# Designing a minibinder for a Nocardia TetR/AcrR regulator

The target is a TetR/AcrR family transcriptional regulator from Nocardia.

Target sequence: MPKVQGATAKRRYAKRLSPADRREQLLDTALSIVADSGFTAVSIAAVAERSEVTRPVVYDLFGSRDDILRELIDRESARMRAAVERSLAAVSTETTVAEAVSVGLGEFLAEVRSMPATWRLVYFPIDGVPPLLRERVGRARDELRTPLRHLFADWLSEHPAAAAEVDPDVLVQLLQGVIQTLARLVLDDPERYDSERVLALIAPLLTGPS

Starting binder: SDDQAEELAEFLGEFEDIGALVGLLILVYIASFDDPDGMTPDDLRRLLRDPEDFFDEFMDRFRDRFRR

Folding the sequences together gives this model.
């Protein structure tokens, strides 16, 4: 092995980053590998090669491939939760339900468009999710339903006539299906469906033609 | 306009299953709850009982509003 030459060359090619910035770079690389080629394509070697760092640099920060994948899911889940929190913060300032839905959905779809690989990784799982990650991915999805459940539980508590017509658990599942469909459209057909256009198509349903 | 109604119909065609369409109309019901011209509890019951028939009726009513 050309240890002296290879080690020196790798150090000169690699950008000088703090350990925290390097960790983020390597997780970004892992995300892109999963997005391009699925979970089975992630390895220490693949991450090192695409990040243009040596394998020891990757090992110094992550003990194994499985550690990379667990940390990736945890990071992307946190990004998704933060995006939902930002979207709901916009809703809390609105006065009507139709306005709240329009603002919240618009903010949510813009968040989805800003982080496409993140949302596809957890919300629309790529084939080959390893068994060690299945519970983590499932938990991440379930946690996204909790704010929706609380929002509509609060609304239903204030509208008992409406609550008598709809099972709350069924309601949350059906509304999650809508949100997932809209997220898929803005990810899969972004030239045709951006968040502004999706809202323009839905708004007449919520408020009627004006 | 006919263009707006057709654009909406094409968009709704992207919903791959009836459950997502039912969810959308329930959202409309919730958003229009306080609107005297909105969906009624009877509309919701009809939607849940026969979603495909109700959806066709809803779209016809919606198209008529756009033609004016």
């Amino acid at each position: 092995m050309p240890k002296v030459q290879g080690a020196t060359a790798k150090r000169r090619y690699a950008k000088r980053l703090s350990p925290a910035d390097r960790r983020e770079q390597l997780l970004d690389t892992a995300l892109s590998i999963v997005a391009d080629s699925g979970f089975t394509a992630v390895s220490i070697a693949a991450v090192a090669e695409r990040s243009e760092v040596t394998r020891p640099v990757v090992y110094d920060l992550f003990g194994s491939r499985d550690d990379i994948l667990r940390e990736l899911i945890d990071r992307e889940s946190a990004r998704m939760r933060a995006a939902v929190e930002r979207s709901l913060a916009a809703v809390s300032t609105e006065t009507t339900v139709a306005e709240a839905v329009s603002v919240g959905l618009g903010e949510f779809l813009a968040e989805v468009r800003s982080m496409p690989a993140t949302w596809r990784l957890v919300y629309f799982p790529i084939d080959g999710v390893p068994p060690l990650l299945r519970e983590r991915v499932g938990r991440a999805r379930d946690e996204l339903r909790t704010p929706l459940r609380h929002l509509f539980a609060d609304w239903l508590s204030e509208h008992p006539a409406a609550a008598a017509e709809v099972d709350p658990d069924v309601l949350v599942q059906l509304l999650q299906g809508v949100i997932q469909t809209l997220a898929r459209l803005v990810l899969d057909d972004p030239e045709r469906y951006d968040s502004e256009r999706v809202l323009a198509l839905i708004a007449p349903l919520l408020t009627g033609p004006s | 306009s006919d263009d707006q109604a057709e654009e909406l119909a094409e968009f709704l065609g992207e919903f791959e299953d009836i459950g997502a369409l039912v969810g959308l109309l329930i959202l409309v019901y919730i958003a229009s709850f306080d609107d005297p011209d909105g969906m009624t509890p009877d509309d919701l019951r009809r939607l849940l009982r026969d979603p495909e028939d109700f959806f066709d009726e809803f779209m016809d009513r919606f198209r008529d509003r756009f033609r004016r």

Every structure and effect described here comes from a computed prediction of the interface, not from measurement.

## 1. I30M and P41D

Binder Ile30, in helix 2, lies against target Phe152, Trp155 and Leu171, while Pro41 grazes target Glu165. What do I30M and P41D do?

The design ranks better and becomes the baseline. Met30 keeps Phe152 and Trp155 but leaves Leu171, and Asp41 brushes target Ala161. Flexible methionine may fit the aromatic rings better, though either change could be responsible.

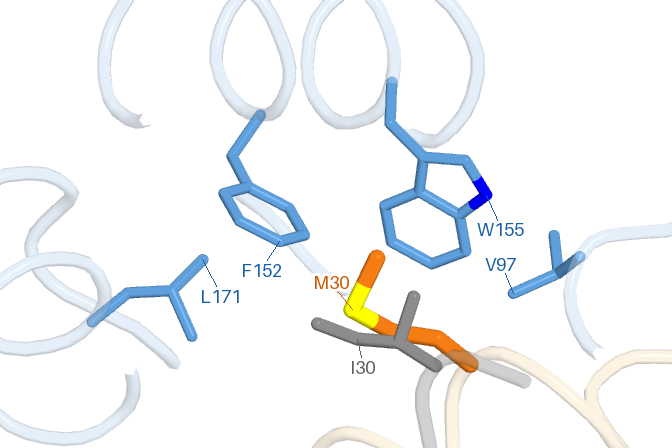
I30M near target Phe152, Trp155 and Leu171, with the old side chain gray, the new one orange and target residues blue. Each close-up shows one of several predicted models, with close polar atoms joined by dashes; the text counts only contacts that most of the models share.

## 2. M30V and A31F

Beside binder Met30 and its two aromatic partners, Ala31 meets target Val97, Ala98 and Leu206. How do M30V and A31F fare?

Predicted affinity falls sharply, so the baseline stays. Val30 loses target Phe152, while Phe31 reaches it and target Val101. Despite those added contacts, the ring may be too bulky here.

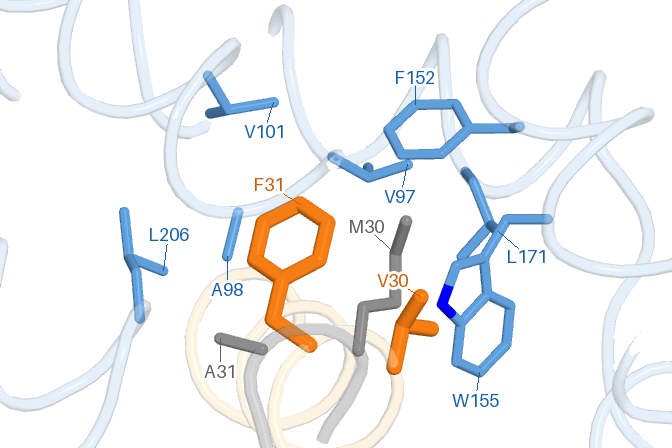
M30V and A31F among target Ala98, Val101, Phe152, Trp155 and Leu206.

## 3. G23Q and F66Y

Binder Gly23, in helix 2, skims target Leu174, Leu175 and Val178; Phe66, in helix 4, rests on target Pro204 and Pro209. What follows from G23Q and F66Y?

The design ranks far worse and is dropped. It cannot be placed reliably on the target, so its contacts are unknown. Glutamine may not fit where glycine allows a close approach.

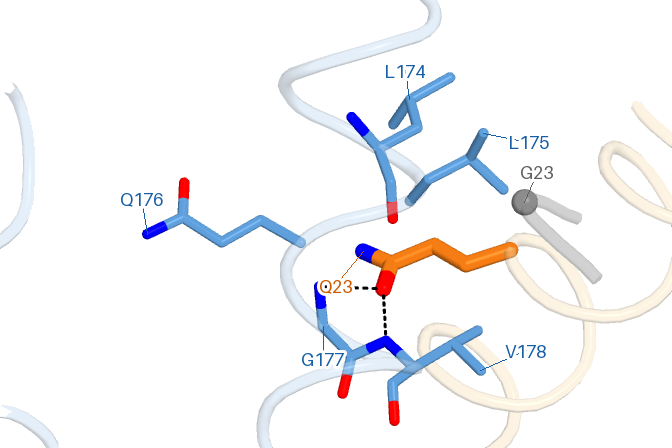
G23Q beside target Leu174, Leu175 and Val178.

## 4. F15T and V22I

Phe15, in a binder loop, covers target Thr181 and Leu182, and Val22 just reaches target Leu174. What happens with F15T and V22I?

The modelled interface deteriorates greatly, and neither change is kept. Ile22 sits more fully against Leu174, but Thr15 only brushes Thr181, and binder Phe11 loses target Tyr193 and Ile202. Removing the ring probably costs hydrophobic packing.

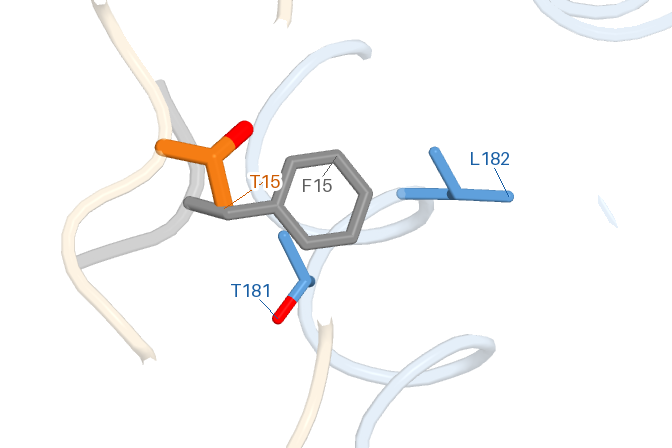
F15T with target Thr181 and Leu182.

## 5. Y29M and F33R

Binder Tyr29 touches target Ala162, and Phe33, in the following loop, meets target Trp155 and His159. How does the complex respond to Y29M and F33R?

The pair is predicted to destabilize it considerably and is discarded. Met29 reaches Trp155, while Arg33 leaves that ring and hydrogen-bonds to His159. This patch may prefer aromatic partners to a charged one.

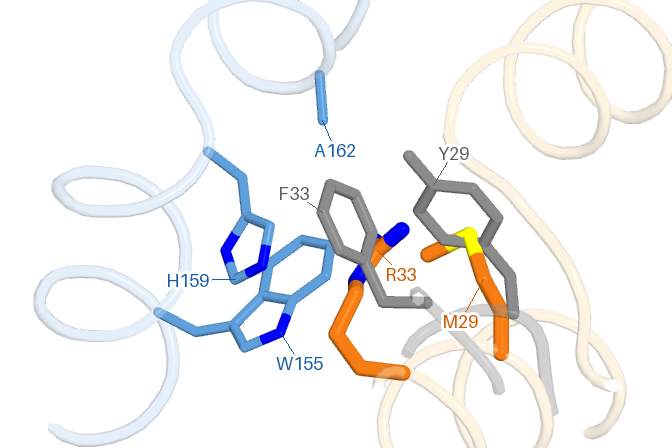
Y29M and F33R near target Trp155, His159 and Ala162.

## 6. F15E and F62L

Binder Phe15 contacts target Thr181 and Leu182, and Phe62, in helix 4, spans target Pro204, Leu205 and Pro209. Where do F15E and F62L rank?

They rank far worse than the baseline, which stands. Glu15 trades its packing for a salt bridge to target Arg184, and Leu62 retains only Leu205. The charge pair apparently cannot make up for two lost rings.

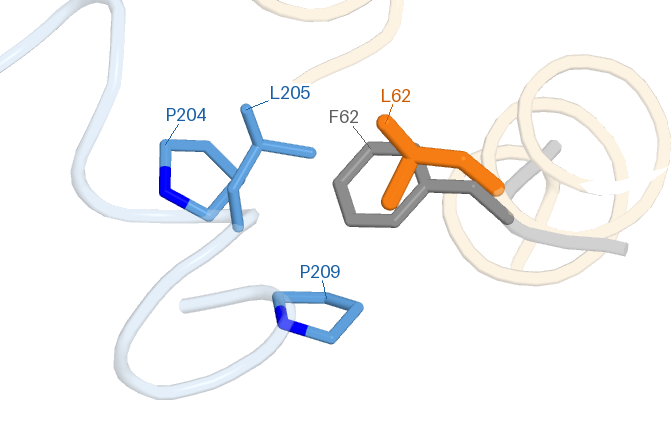
F62L with target Pro204, Leu205 and Pro209.

## 7. Q4Y and E14K

In binder helix 1, Gln4 has no steady partner, while Glu14 touches target Leu185 and forms a salt bridge with target Arg192. What do Q4Y and E14K bring?

This design is predicted to bind more tightly and becomes the baseline. Tyr4 lies against target Leu201 and Pro204 and hydrogen-bonds to the Leu201 backbone. Lys14 loses the salt bridge but touches target Leu185 and Tyr193. Tyrosine's new foothold plausibly helps, although neither change is tested alone.

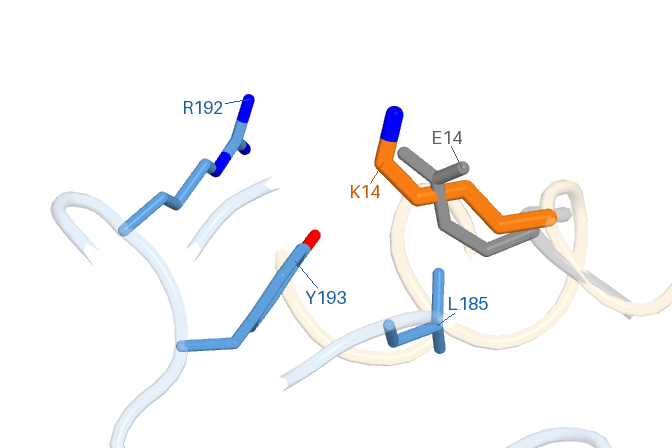
E14K near target Leu185, Arg192 and Tyr193.

## 8. I26Y and R45H

Binder Ile26 contacts target Leu171, and Arg45, in helix 3, forms a salt bridge with target Glu165. What is the effect of I26Y and R45H?

Binding is predicted to be much weaker, so both are dropped. Tyr26 adds target Val166, and His45 holds Glu165 by a hydrogen bond. The lost charge pair or tyrosine's bulk could be responsible.

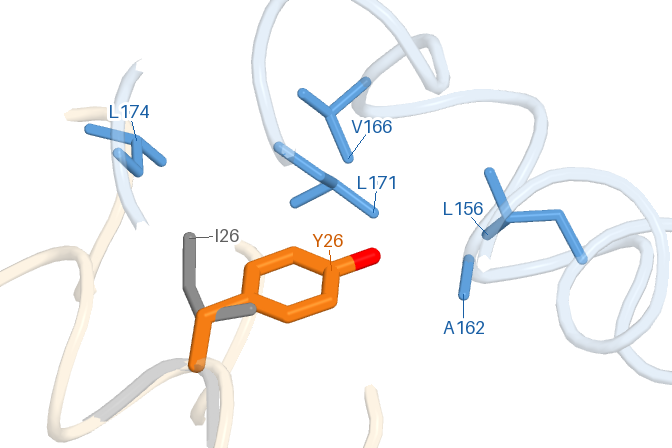
I26Y beside target Val166 and Leu171.

## 9. Y4W and L48R

Binder Tyr4 holds target Leu201 and Pro204, while Leu48, in helix 3, grazes target Glu165 and Val166. How do Y4W and L48R compare?

Predicted affinity falls steeply, leaving the baseline in place. Trp4 keeps Pro204 but leaves Leu201, bonding instead to the backbone of target Ala200. Arg48 gains a salt bridge and a backbone hydrogen bond with Glu165. These contacts do not readily explain so large a loss.

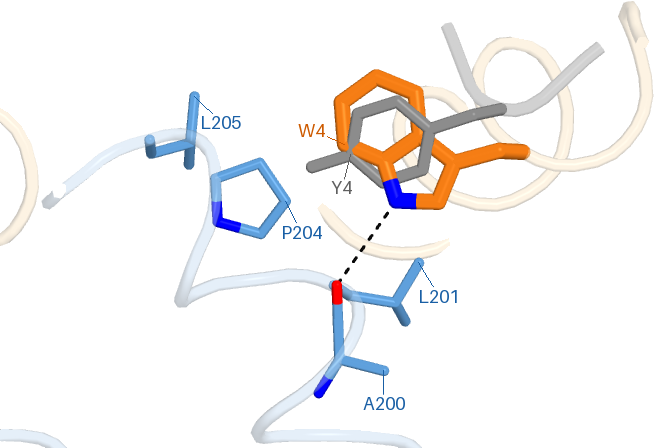
Y4W near target Ala200, Leu201 and Pro204.

## 10. D35R and F55I

Neither binder Asp35, in a loop, nor Phe55, in helix 4, touches the target steadily. What comes of D35R and F55I?

The modelled interface improves, and both join the baseline. Arg35 rests against target Thr207 and hydrogen-bonds to the backbone of target Leu206 and Thr207, while Ile55 has no steady partner. Arginine's long reach to backbone carbonyls is a plausible reason, though Ile55 could contribute indirectly.

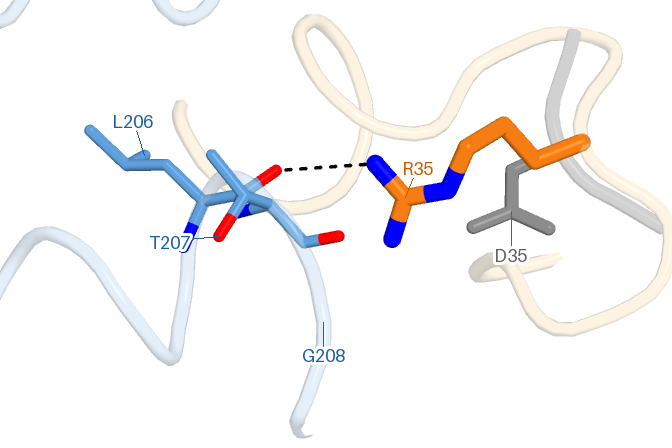
D35R with target Leu206, Thr207 and Gly208.

## 11. V22A and L24K

In binder helix 2, Val22 lightly touches target Leu174, and Leu24 skims target Val178, Ile202 and Leu205. What do V22A and L24K do?

The design ranks far worse and is set aside. No dependable binding position emerges. One possibility is that lysine's charge is costly on this hydrophobic surface.

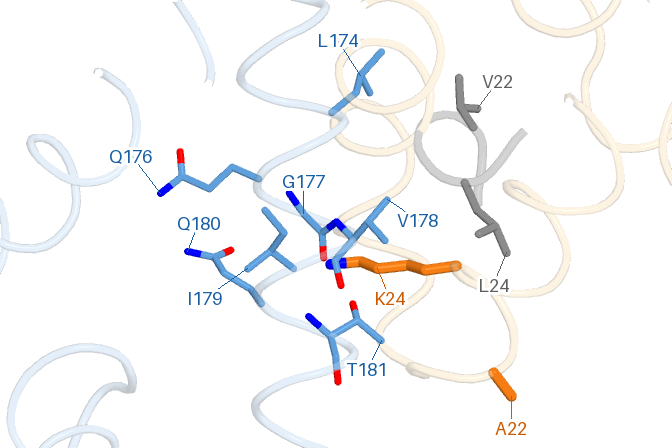
V22A and L24K, overlaid on the earlier design's pose, near target Leu174 and Val178.

## 12. F11M and A31D

Binder Phe11, in helix 1, nestles among target Leu182, Leu185, Tyr193, Val198, Leu201 and Ile202; Ala31 meets target Ala98 and Leu206. How do F11M and A31D fare?

The design is predicted to bind more weakly and is not kept. Met11 loses only Leu182, and Asp31 loses Leu206. Methionine may fill the pocket less completely, and aspartate probably suits its nonpolar neighbors poorly.

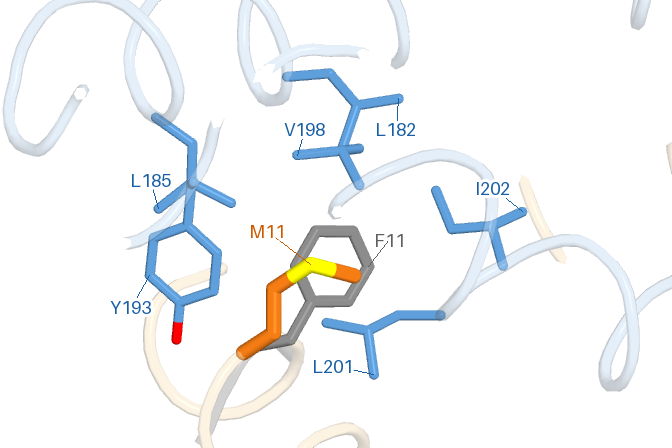
F11M among target Leu182, Leu185, Tyr193, Val198, Leu201 and Ile202.

## 13. K14P and L27F

Binder Lys14 touches target Leu185, and Leu27, in helix 2, contacts target Val101 and Leu175. What follows from K14P and L27F?

The modelled interface deteriorates severely, so the baseline holds. Pro14 keeps Leu185, and Phe27 adds target Phe152 and Val178. Contacts alone do not explain this; proline may disrupt helix 1, or the ring may crowd its site.

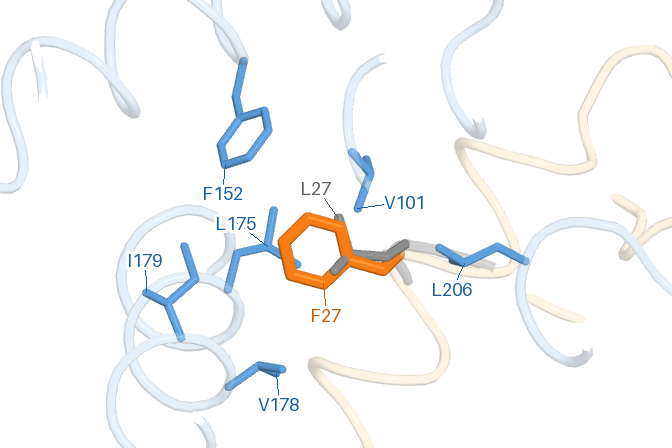
L27F among target Val101, Phe152, Leu175 and Val178.

## 14. E16N and A31L

Glu16, in a binder loop, has no lasting target contact, and Ala31 sits against target Ala98 and Leu206. What happens with E16N and A31L?

They are predicted to destabilize the complex greatly and are dropped. Asn16 finds no partner. Leu31 trades Ala98 for target Val101 and Ser102, and binder Arg35 loses its hydrogen bond to Leu206. As with phenylalanine and aspartate, a side chain larger than alanine may not fit.

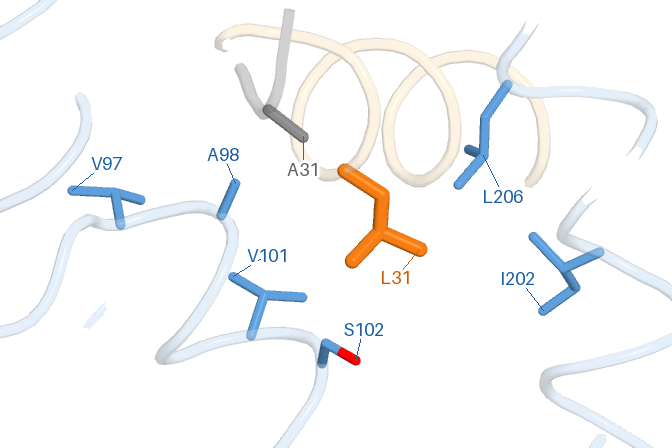
A31L near target Ala98, Val101, Ser102 and Leu206.

## 15. Y4D and M30L

Binder Tyr4 engages target Leu201 and Pro204, and Met30 lies against target Phe152 and Trp155. Where do Y4D and M30L rank?

They rank worse, and the baseline is unchanged. Asp4 makes no steady contact, and Leu30 leaves both rings for target His159. Lost packing at either site could explain the decline.

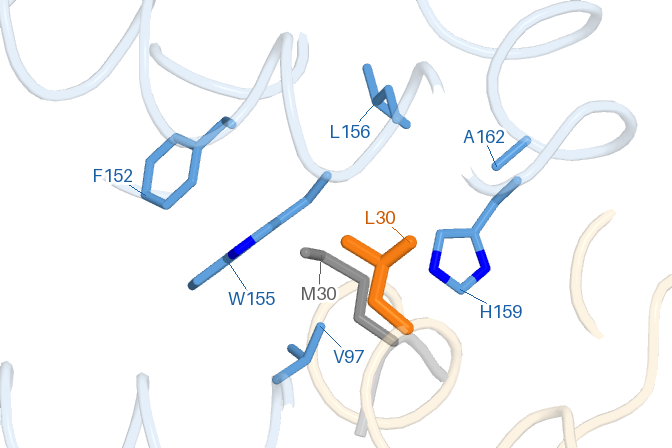
M30L beside target Phe152, Trp155 and His159.

## What this target wants

Design 10 is the best overall. It carries Q4Y, E14K, I30M, D35R, P41D and F55I, ranks far better than the start, and has a confidently predicted interface.

Final binder: SDDYAEELAEFLGKFEDIGALVGLLILVYMASFDRPDGMTDDDLRRLLRDPEDFIDEFMDRFRDRFRR

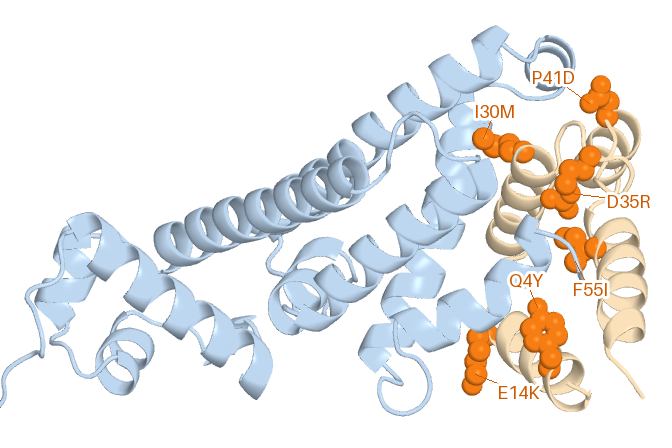
The final complex, with the target pale blue, the binder pale orange and side chains that differ from the start as orange spheres.

Because the changes come in pairs, preferences at single positions are inferences. The predictions favor a broad hydrophobic binder face: phenylalanines at 11 and 15 around target Leu182, Met30 and Phe33 against target Trp155, and Phe62 over target Pro204 and Leu205. Along helix 2, they favor aliphatic side chains at 24, 26 and 27, and very small residues at 23 and 31.

Among polar contacts, they favor binder Tyr4 and Arg35 bonding to the target backbone, and Arg45 pairing with target Glu165. They disfavor replacing the interface's aromatic rings, enlarging its small residues, placing charge against hydrophobic patches and putting proline in helix 1, even when a design gains new contacts.